The binder covers a surface on protein-disulfide reductase from Rotaria sp. Silwood1 that runs from a helical patch, across loops bearing aromatic and charged side chains, to an exposed strand. A 64-residue minibinder, it meets this surface with two helices and a strand of its own.

The target sequence is: MATTLNELLGEQLLQHNESGDETSQIPTNQLNGKTIALYFSVHWCGPNRDFTPIFAEIFKKVDNEIKDKLDVVFISYDPDQASFDEYFKEMPWKALPFSDRDRSKALAKKFNIGDIACLIVLSPTCETITSDGIDEVRVSPDEALRRWTQGKRLFWSREPREGEFTWKRITCNQCFMNPFIGTRHGLTVF

The starting binder is: SKLELRIERVKVIIEDYKKAGAVELKYPNGPTQIVTKSMPEFDSVMQQIYNDMVENLKEINAEQ

Predicted starting complex, target first:
């Protein structure tokens, strides 16, 4: 049985209003049928902390054809609502409500998130297209986004041949596990 | 060219992998393997990752 987007992300998501100074909730099912990029991030820490402004500019300028087929949902691991609110102002896309801490934890576990930031791209049926979305955007953002709406990843678009491998970055848990502290917060987050 | 620019971006990504000092590999039907910077195969693994990314970019560029 396929996982629905509402089962994955809950019933409501946040988006900015037209002026960008307020947020409102929308039904998650408004994203049905789209390719969904899940952006796992925390504001103050991470080897990819420069990525948010880069990706924000790319997303703002993407053609309407792509925007009709692709959306981005921020999954925050910021320590509190105020930090979430400040960080989300930098983003032109949607977000999982910060209050849904159980869901953010479940998502990190489901996708085995160990490196923050991380961009996981899902098909409209919630199947993973790529777990390497940040690298793909950094290398060729226009081609990456276009391929994602077609169900294709930029790298490893074919099965690895004999002698080839796929690879995964080894996680630096300190930034993800220590957004304020020194005291263990990452263990309870994921 | 666009291809040359994208290859330069791949070089940056490979340097980030080298700074991390470890990478997890998955072979078809094979076990997961961790290769660290202290192991003799590390440099060749980094080169193979680079070559695979560049090969993929060249294939995409040829389709354009």
């Amino acid at each position: 049985m396929a996982t629905t987007l509402n089962e994955l992300l809950g019933e409501q998501l946040l988006q900015h209003n037209e002026s960008g100074d307020e947020t409102s909730q929308i039904p998650t099912n408004q994203l049905n049928g789209k390719t969904i990029a899940l952006y796992f991030s925390v504001h103050w820490c991470g080897p990819n902390r420069d990525f948010t402004p880069i990706f924000a500019e790319i997303f703002k300028k993407v053609d309407n054809e792509i925007k009709d087929k692709l959306d981005v949902v921020f999954i925050s691991y910021d320590p509190d609502q105020a930090s979430f609110d400040e960080y989300f102002k930098e983003m032109p896309w949607k977000a999982l409500p910060f209050s849904d801490r159980d869901r953010s934890k479940a998502l990190a576990k489901k996708f085995n998130i160990g490196d923050i930031a991380c961009l996981i791209v899902l098909s409209p049926t919630c199947e993973t297209i790529t777990s390497d979305g940040i690298d793909e955007v950094r290398v060729s953002p226009d081609e990456a986004l276009r391929r994602w709406t077609q169900g294709k990843r930029l790298f490893w678009s074919r099965e690895p041949r004999e002698g080839e491998f796929t690879w995964k970055r080894i996680t630096c848990n300190q930034c993800f596990m220590n957004p304020f502290i020194g005291t263990r917060h990452g263990l309870t987050v994921f | 060219s666009k291809l040359e620019l994208r290859i330069e971006r791949v070089k940056v990504i490979i340097e980030d992998y080298k700074k991390a000092g470890a990478v997890e590999l998955k072979y078809p039907n094979g076990p997961t393997q961790i290769v660290t910077k202290s192991m003799p195969e590390f440099d060749s693994v980094m080169q193979q990752i680079y070559n695979d990314m560049v090969e993929n970019l060249k294939e995409i560029n040829a389709e354009q």

All structures and outcomes here are computed predictions of the interface, untested by experiment. Each mutant is compared with the reference, meaning the best design so far, initially the starting binder. Residues named with numbers up to 64 are the binder's, and those above 100 are the target's.

The first mutant has proline in place of Leu25, which sits on the binder's first strand and rests against the target's Phe165. It scores below the reference. No reliable bound arrangement emerges, plausibly because proline distorts a strand whose neighbouring residues, Glu24 and Lys26, pair with the target's backbone.

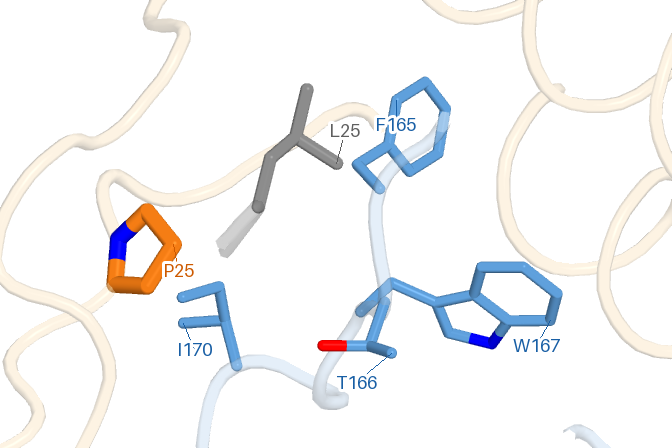
Proline (orange) in place of Leu25 (gray), overlaid on the reference pose, with target residues Phe165, Thr166, Trp167 and Ile170 in blue. The close-ups each come from a single predicted structure, whose polar contacts are dashed; a bond that most other predictions lack is treated as absent in the text.

On the second helix, methionine goes in place of Asp52, which lies against Trp156 and Trp167, close to the like charge of Glu164. This mutant scores far above the reference and replaces it. Met52 touches both tryptophans plus Glu164 and Phe165, while on the first helix Asp16 gains a salt bridge to Arg138. The substitution probably relieves charge repulsion and gives the aromatic rings a flexible, nonpolar partner.

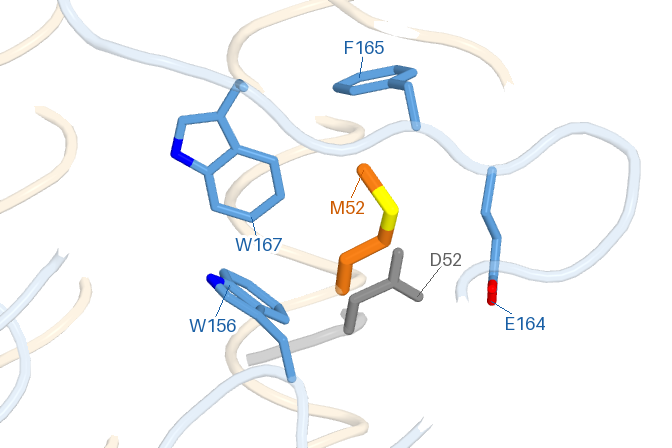
Methionine in place of Asp52, beside the target's Trp156, Glu164, Phe165 and Trp167.

The next mutant combines lysine in place of Val12 with aspartate in place of Glu59. Val12, on the first helix, only grazes Arg138, while Glu59, on the second, forms a salt bridge with Arg158. The pair scores about level with the reference and is not kept. Neither new residue holds a steady target contact, and the Asp16 bridge disappears, suggesting that these charge pairs contribute little here.

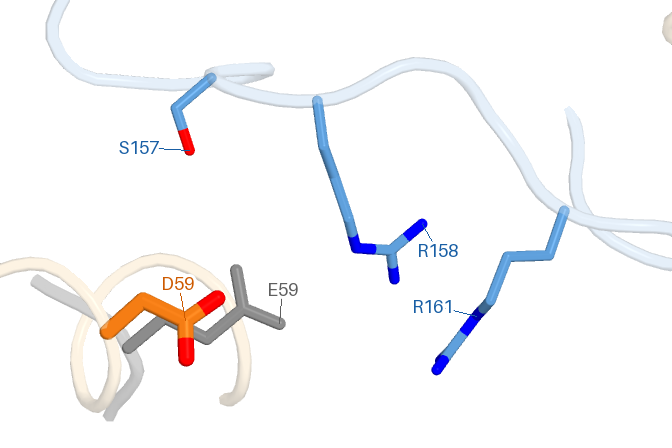
Aspartate in place of Glu59, with the target's Ser157, Arg158 and Arg161.

Glutamine in place of Leu57 changes a second-helix residue that contacts Val139 and Phe155. The result is essentially a tie, so leucine stays. Gln57 retains only the Val139 contact, while Asn56 gains a hydrogen bond to the backbone of Ser157, which may offset the loss.

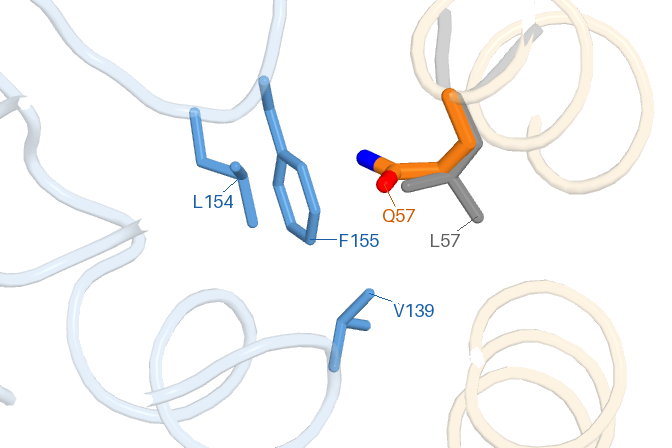
Glutamine in place of Leu57, near the target's Val139, Leu154 and Phe155.

Valine in place of Ile13 shortens a first-helix side chain lying against Asp135 and Arg138. It too scores about even with the reference and is set aside. Valine reaches the same partners, so isoleucine's extra carbon appears dispensable.

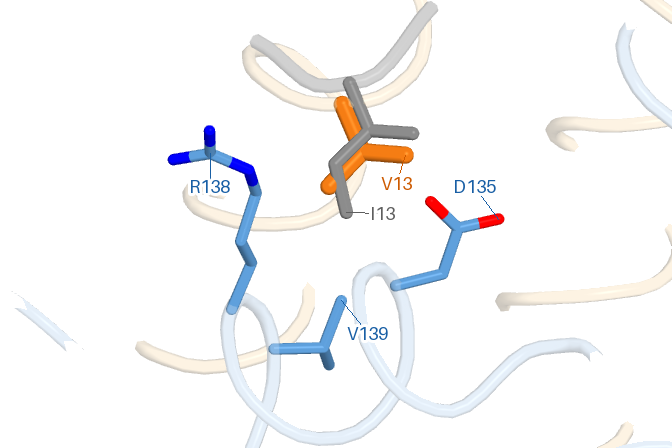
Valine in place of Ile13, with the target's Asp135, Arg138 and Val139.

On the first strand comes alanine in place of Val23, which only brushes Lys168, Arg169 and Ile170. The mutant scores below the reference. Ala23 still brushes Lys168 and Ile170, so the contacts explain little. Valine's preference for strand geometry may help hold this segment in shape.

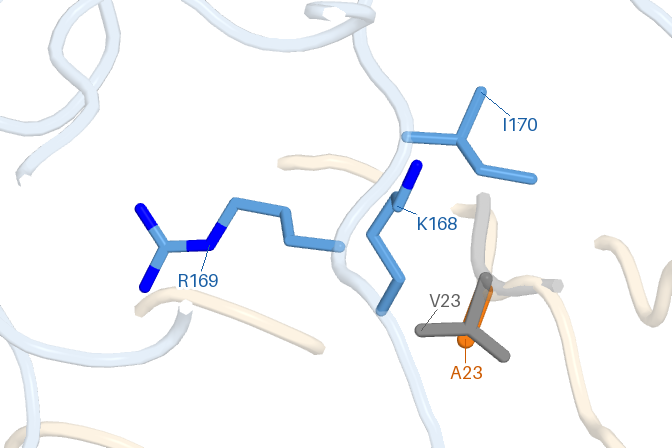
Alanine in place of Val23, alongside the target's Lys168, Arg169 and Ile170.

Asparagine in place of Tyr27 arrives together with serine in place of Ile49. Tyr27, in a loop, leans on Glu164 and Phe165, and Ile49, on the second helix, meets Phe165 and Trp167. Together they score far below the reference. The binder can no longer be placed with confidence, probably because small polar residues strip away the packing around Phe165, though neither substitution can be blamed alone.

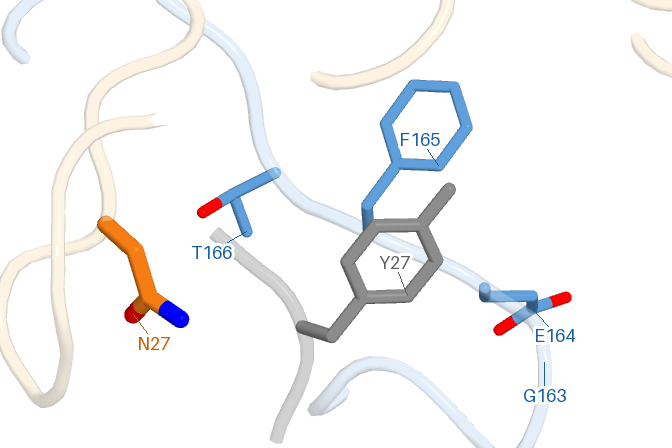
Asparagine in place of Tyr27, overlaid on the reference pose near the target's Gly163, Glu164, Phe165 and Thr166.

Next is serine in place of Asn56, a second-helix residue that touches Phe155 and hydrogen bonds to the backbone of Trp156. Scoring above the reference, this mutant takes over, with Met52 retained. Serine makes the same contacts, so they do not explain the gain. Perhaps a smaller polar group fits more easily beside the aromatic ring.

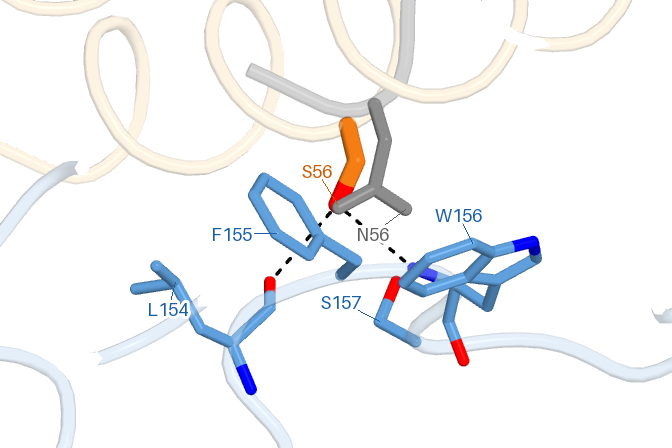
Serine in place of Asn56, with the target's Leu154, Phe155, Trp156 and Ser157.

Serine in place of Leu25 returns to the strand residue resting on Phe165. This scores far below the reference, and no dependable pose is found. Serine lacks proline's backbone restriction, which suggests that the position also needs nonpolar bulk.

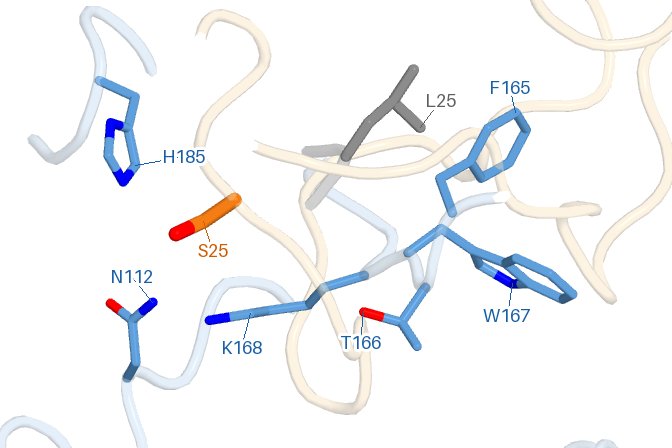
Serine in place of Leu25, overlaid on the reference pose, with target residues including Phe165, Thr166, Trp167 and Lys168.

Another mutant pairs methionine in place of Leu25 with leucine in place of Ser56. Leu25 contacts Phe165, while Ser56 touches Phe155 and bonds to the Trp156 backbone. The combination scores above the reference, and both substitutions carry forward. Met25 keeps the Phe165 contact, and Leu56 gives up the hydrogen bond but lies against both Phe155 and Trp156. Val45 now reaches Phe165, and Glu59 gains a salt bridge to Arg158 as Glu55 loses its own. Fuller nonpolar cover of the rings is a likely reason, although the credit cannot be divided.

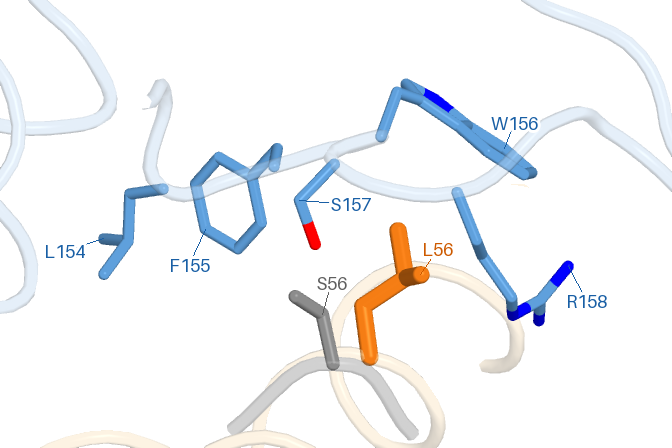
Leucine in place of Ser56, beside the target's stretch from Leu154 to Arg158.

Leucine in place of Ala20 enlarges a first-helix residue that sits against Arg169. It scores far below the reference. Leu20 contacts Ile170 instead, and the backbone hydrogen bond between Ala22 and Ile170 is lost, as if the added bulk pries apart the end of the strand pairing.

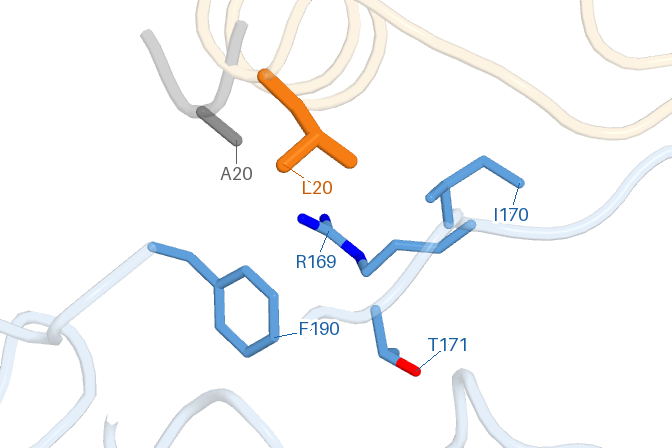
Leucine in place of Ala20, with the target's Arg169, Ile170, Thr171 and Phe190.

With tryptophan in place of Leu57, the contact with Val139 and Phe155 is varied again. The mutant scores far below the reference and has no convincing bound pose. Since glutamine is tolerated here, the likely trouble is a ring too large for the space.

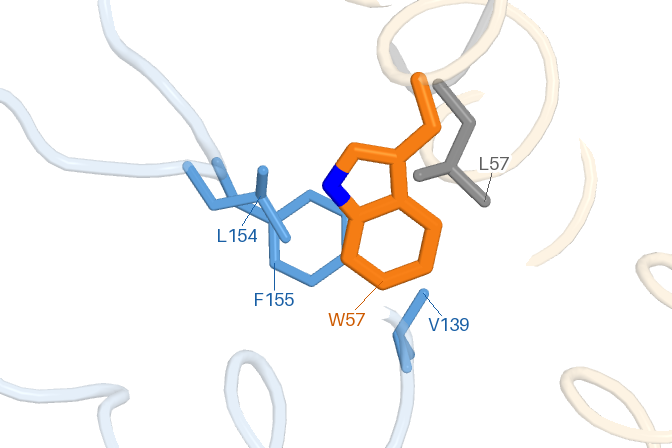
Tryptophan in place of Leu57, overlaid on the reference pose by the target's Val139, Leu154 and Phe155.

On the second strand, isoleucine goes in place of Thr36, which has no lasting contact with the target. This also scores far below the reference, leaving the binder's placement uncertain. Interface contacts offer no explanation, so the effect may lie in the binder's own fold.

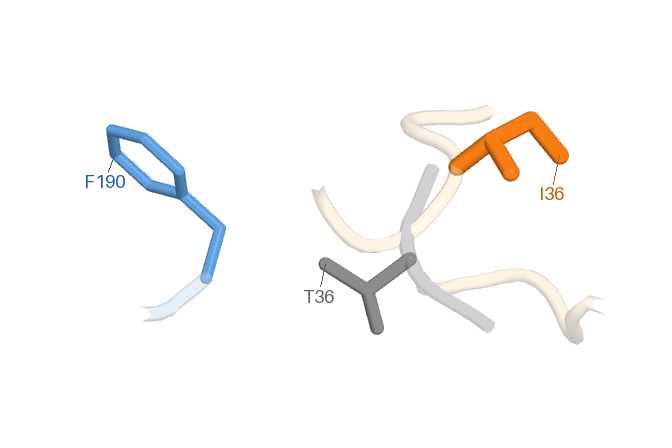
Isoleucine in place of Thr36, overlaid on the reference pose, with the target's Phe190.

Lysine in place of Tyr17 alters a first-helix residue that hydrogen bonds to Asp135 and Trp167 and nestles against both, as well as Arg169. The outcome is a score far below the reference. Lys17 forms a salt bridge with Asp135 and a hydrogen bond to the Ile170 backbone, but leaves Trp167 and Arg169, and Ala22 loses its bond to Ile170. A new charge pair apparently cannot replace a ring that both packs and hydrogen bonds.

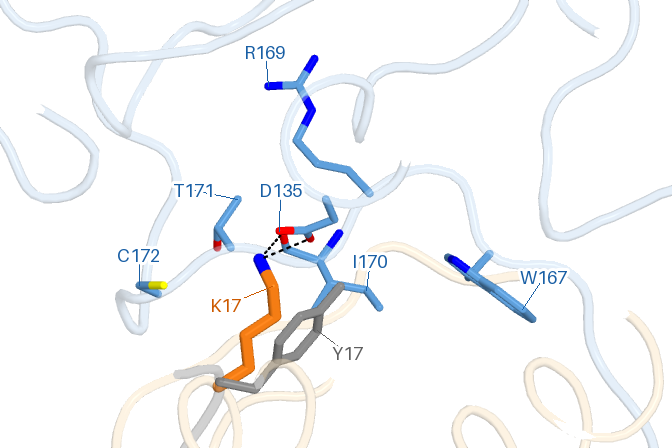
Lysine in place of Tyr17, among target residues including Asp135, Trp167, Arg169 and Ile170.

Glycine in place of Ala22 comes with arginine in place of Glu59. Ala22 pairs with the Ile170 backbone, and Glu59 forms salt bridges with Arg158 and Arg161. This mutant scores far below the reference. Gly22 keeps its bond, but Arg59 finds no steady partner, the binder shifts, and Arg6 and Arg9 lose their hydrogen bonds to the target. Repulsion between arginines, a more flexible strand, or both could be responsible.

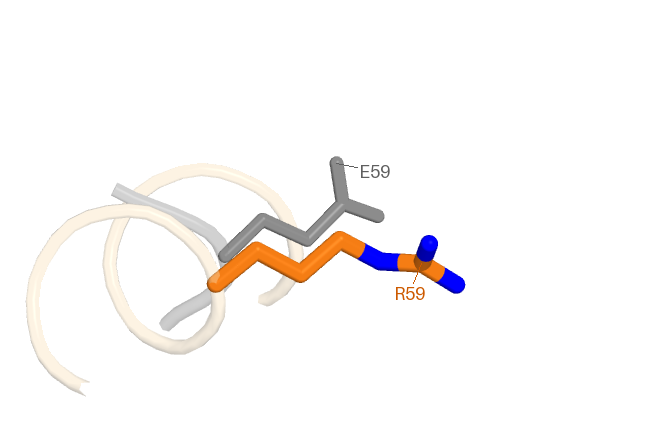
Arginine in place of Glu59, with the reference binder overlaid on the new pose and no target residue near enough to draw.

The best design overall has methionine in place of Leu25, methionine in place of Asp52 and leucine in place of Asn56. It scores far above the starting binder, and its interface is confidently predicted.

Its sequence is: SKLELRIERVKVIIEDYKKAGAVEMKYPNGPTQIVTKSMPEFDSVMQQIYNMMVELLKEINAEQ

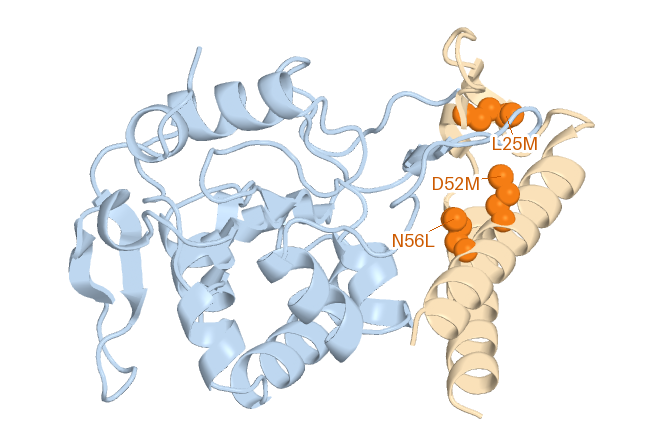
The final complex, with the target pale blue, the binder pale orange and the side chains that differ from the start as orange spheres.

Against this target, the predictions favor nonpolar cover for Phe155, Trp156, Phe165 and Trp167. The binder supplies it through Met25, Tyr27, Ile49, Met52, Met53 and Leu56, with the clearest evidence for methionine over aspartate at position 52. They also favor a regular strand pairing through binder positions 22, 24 and 26, supported by valine at 23, a small residue at 20 and a tyrosine at 17 that links the target's Asp135 and Trp167. Position 13 accepts valine or isoleucine, position 57 accepts leucine or glutamine, and position 59 is safest left acidic. The choices to avoid are proline or serine at 25, extra bulk at 20 or 57, lysine at 17, isoleucine at 36, small polar residues at 27 and 49 together, and glycine at 22 combined with arginine at 59.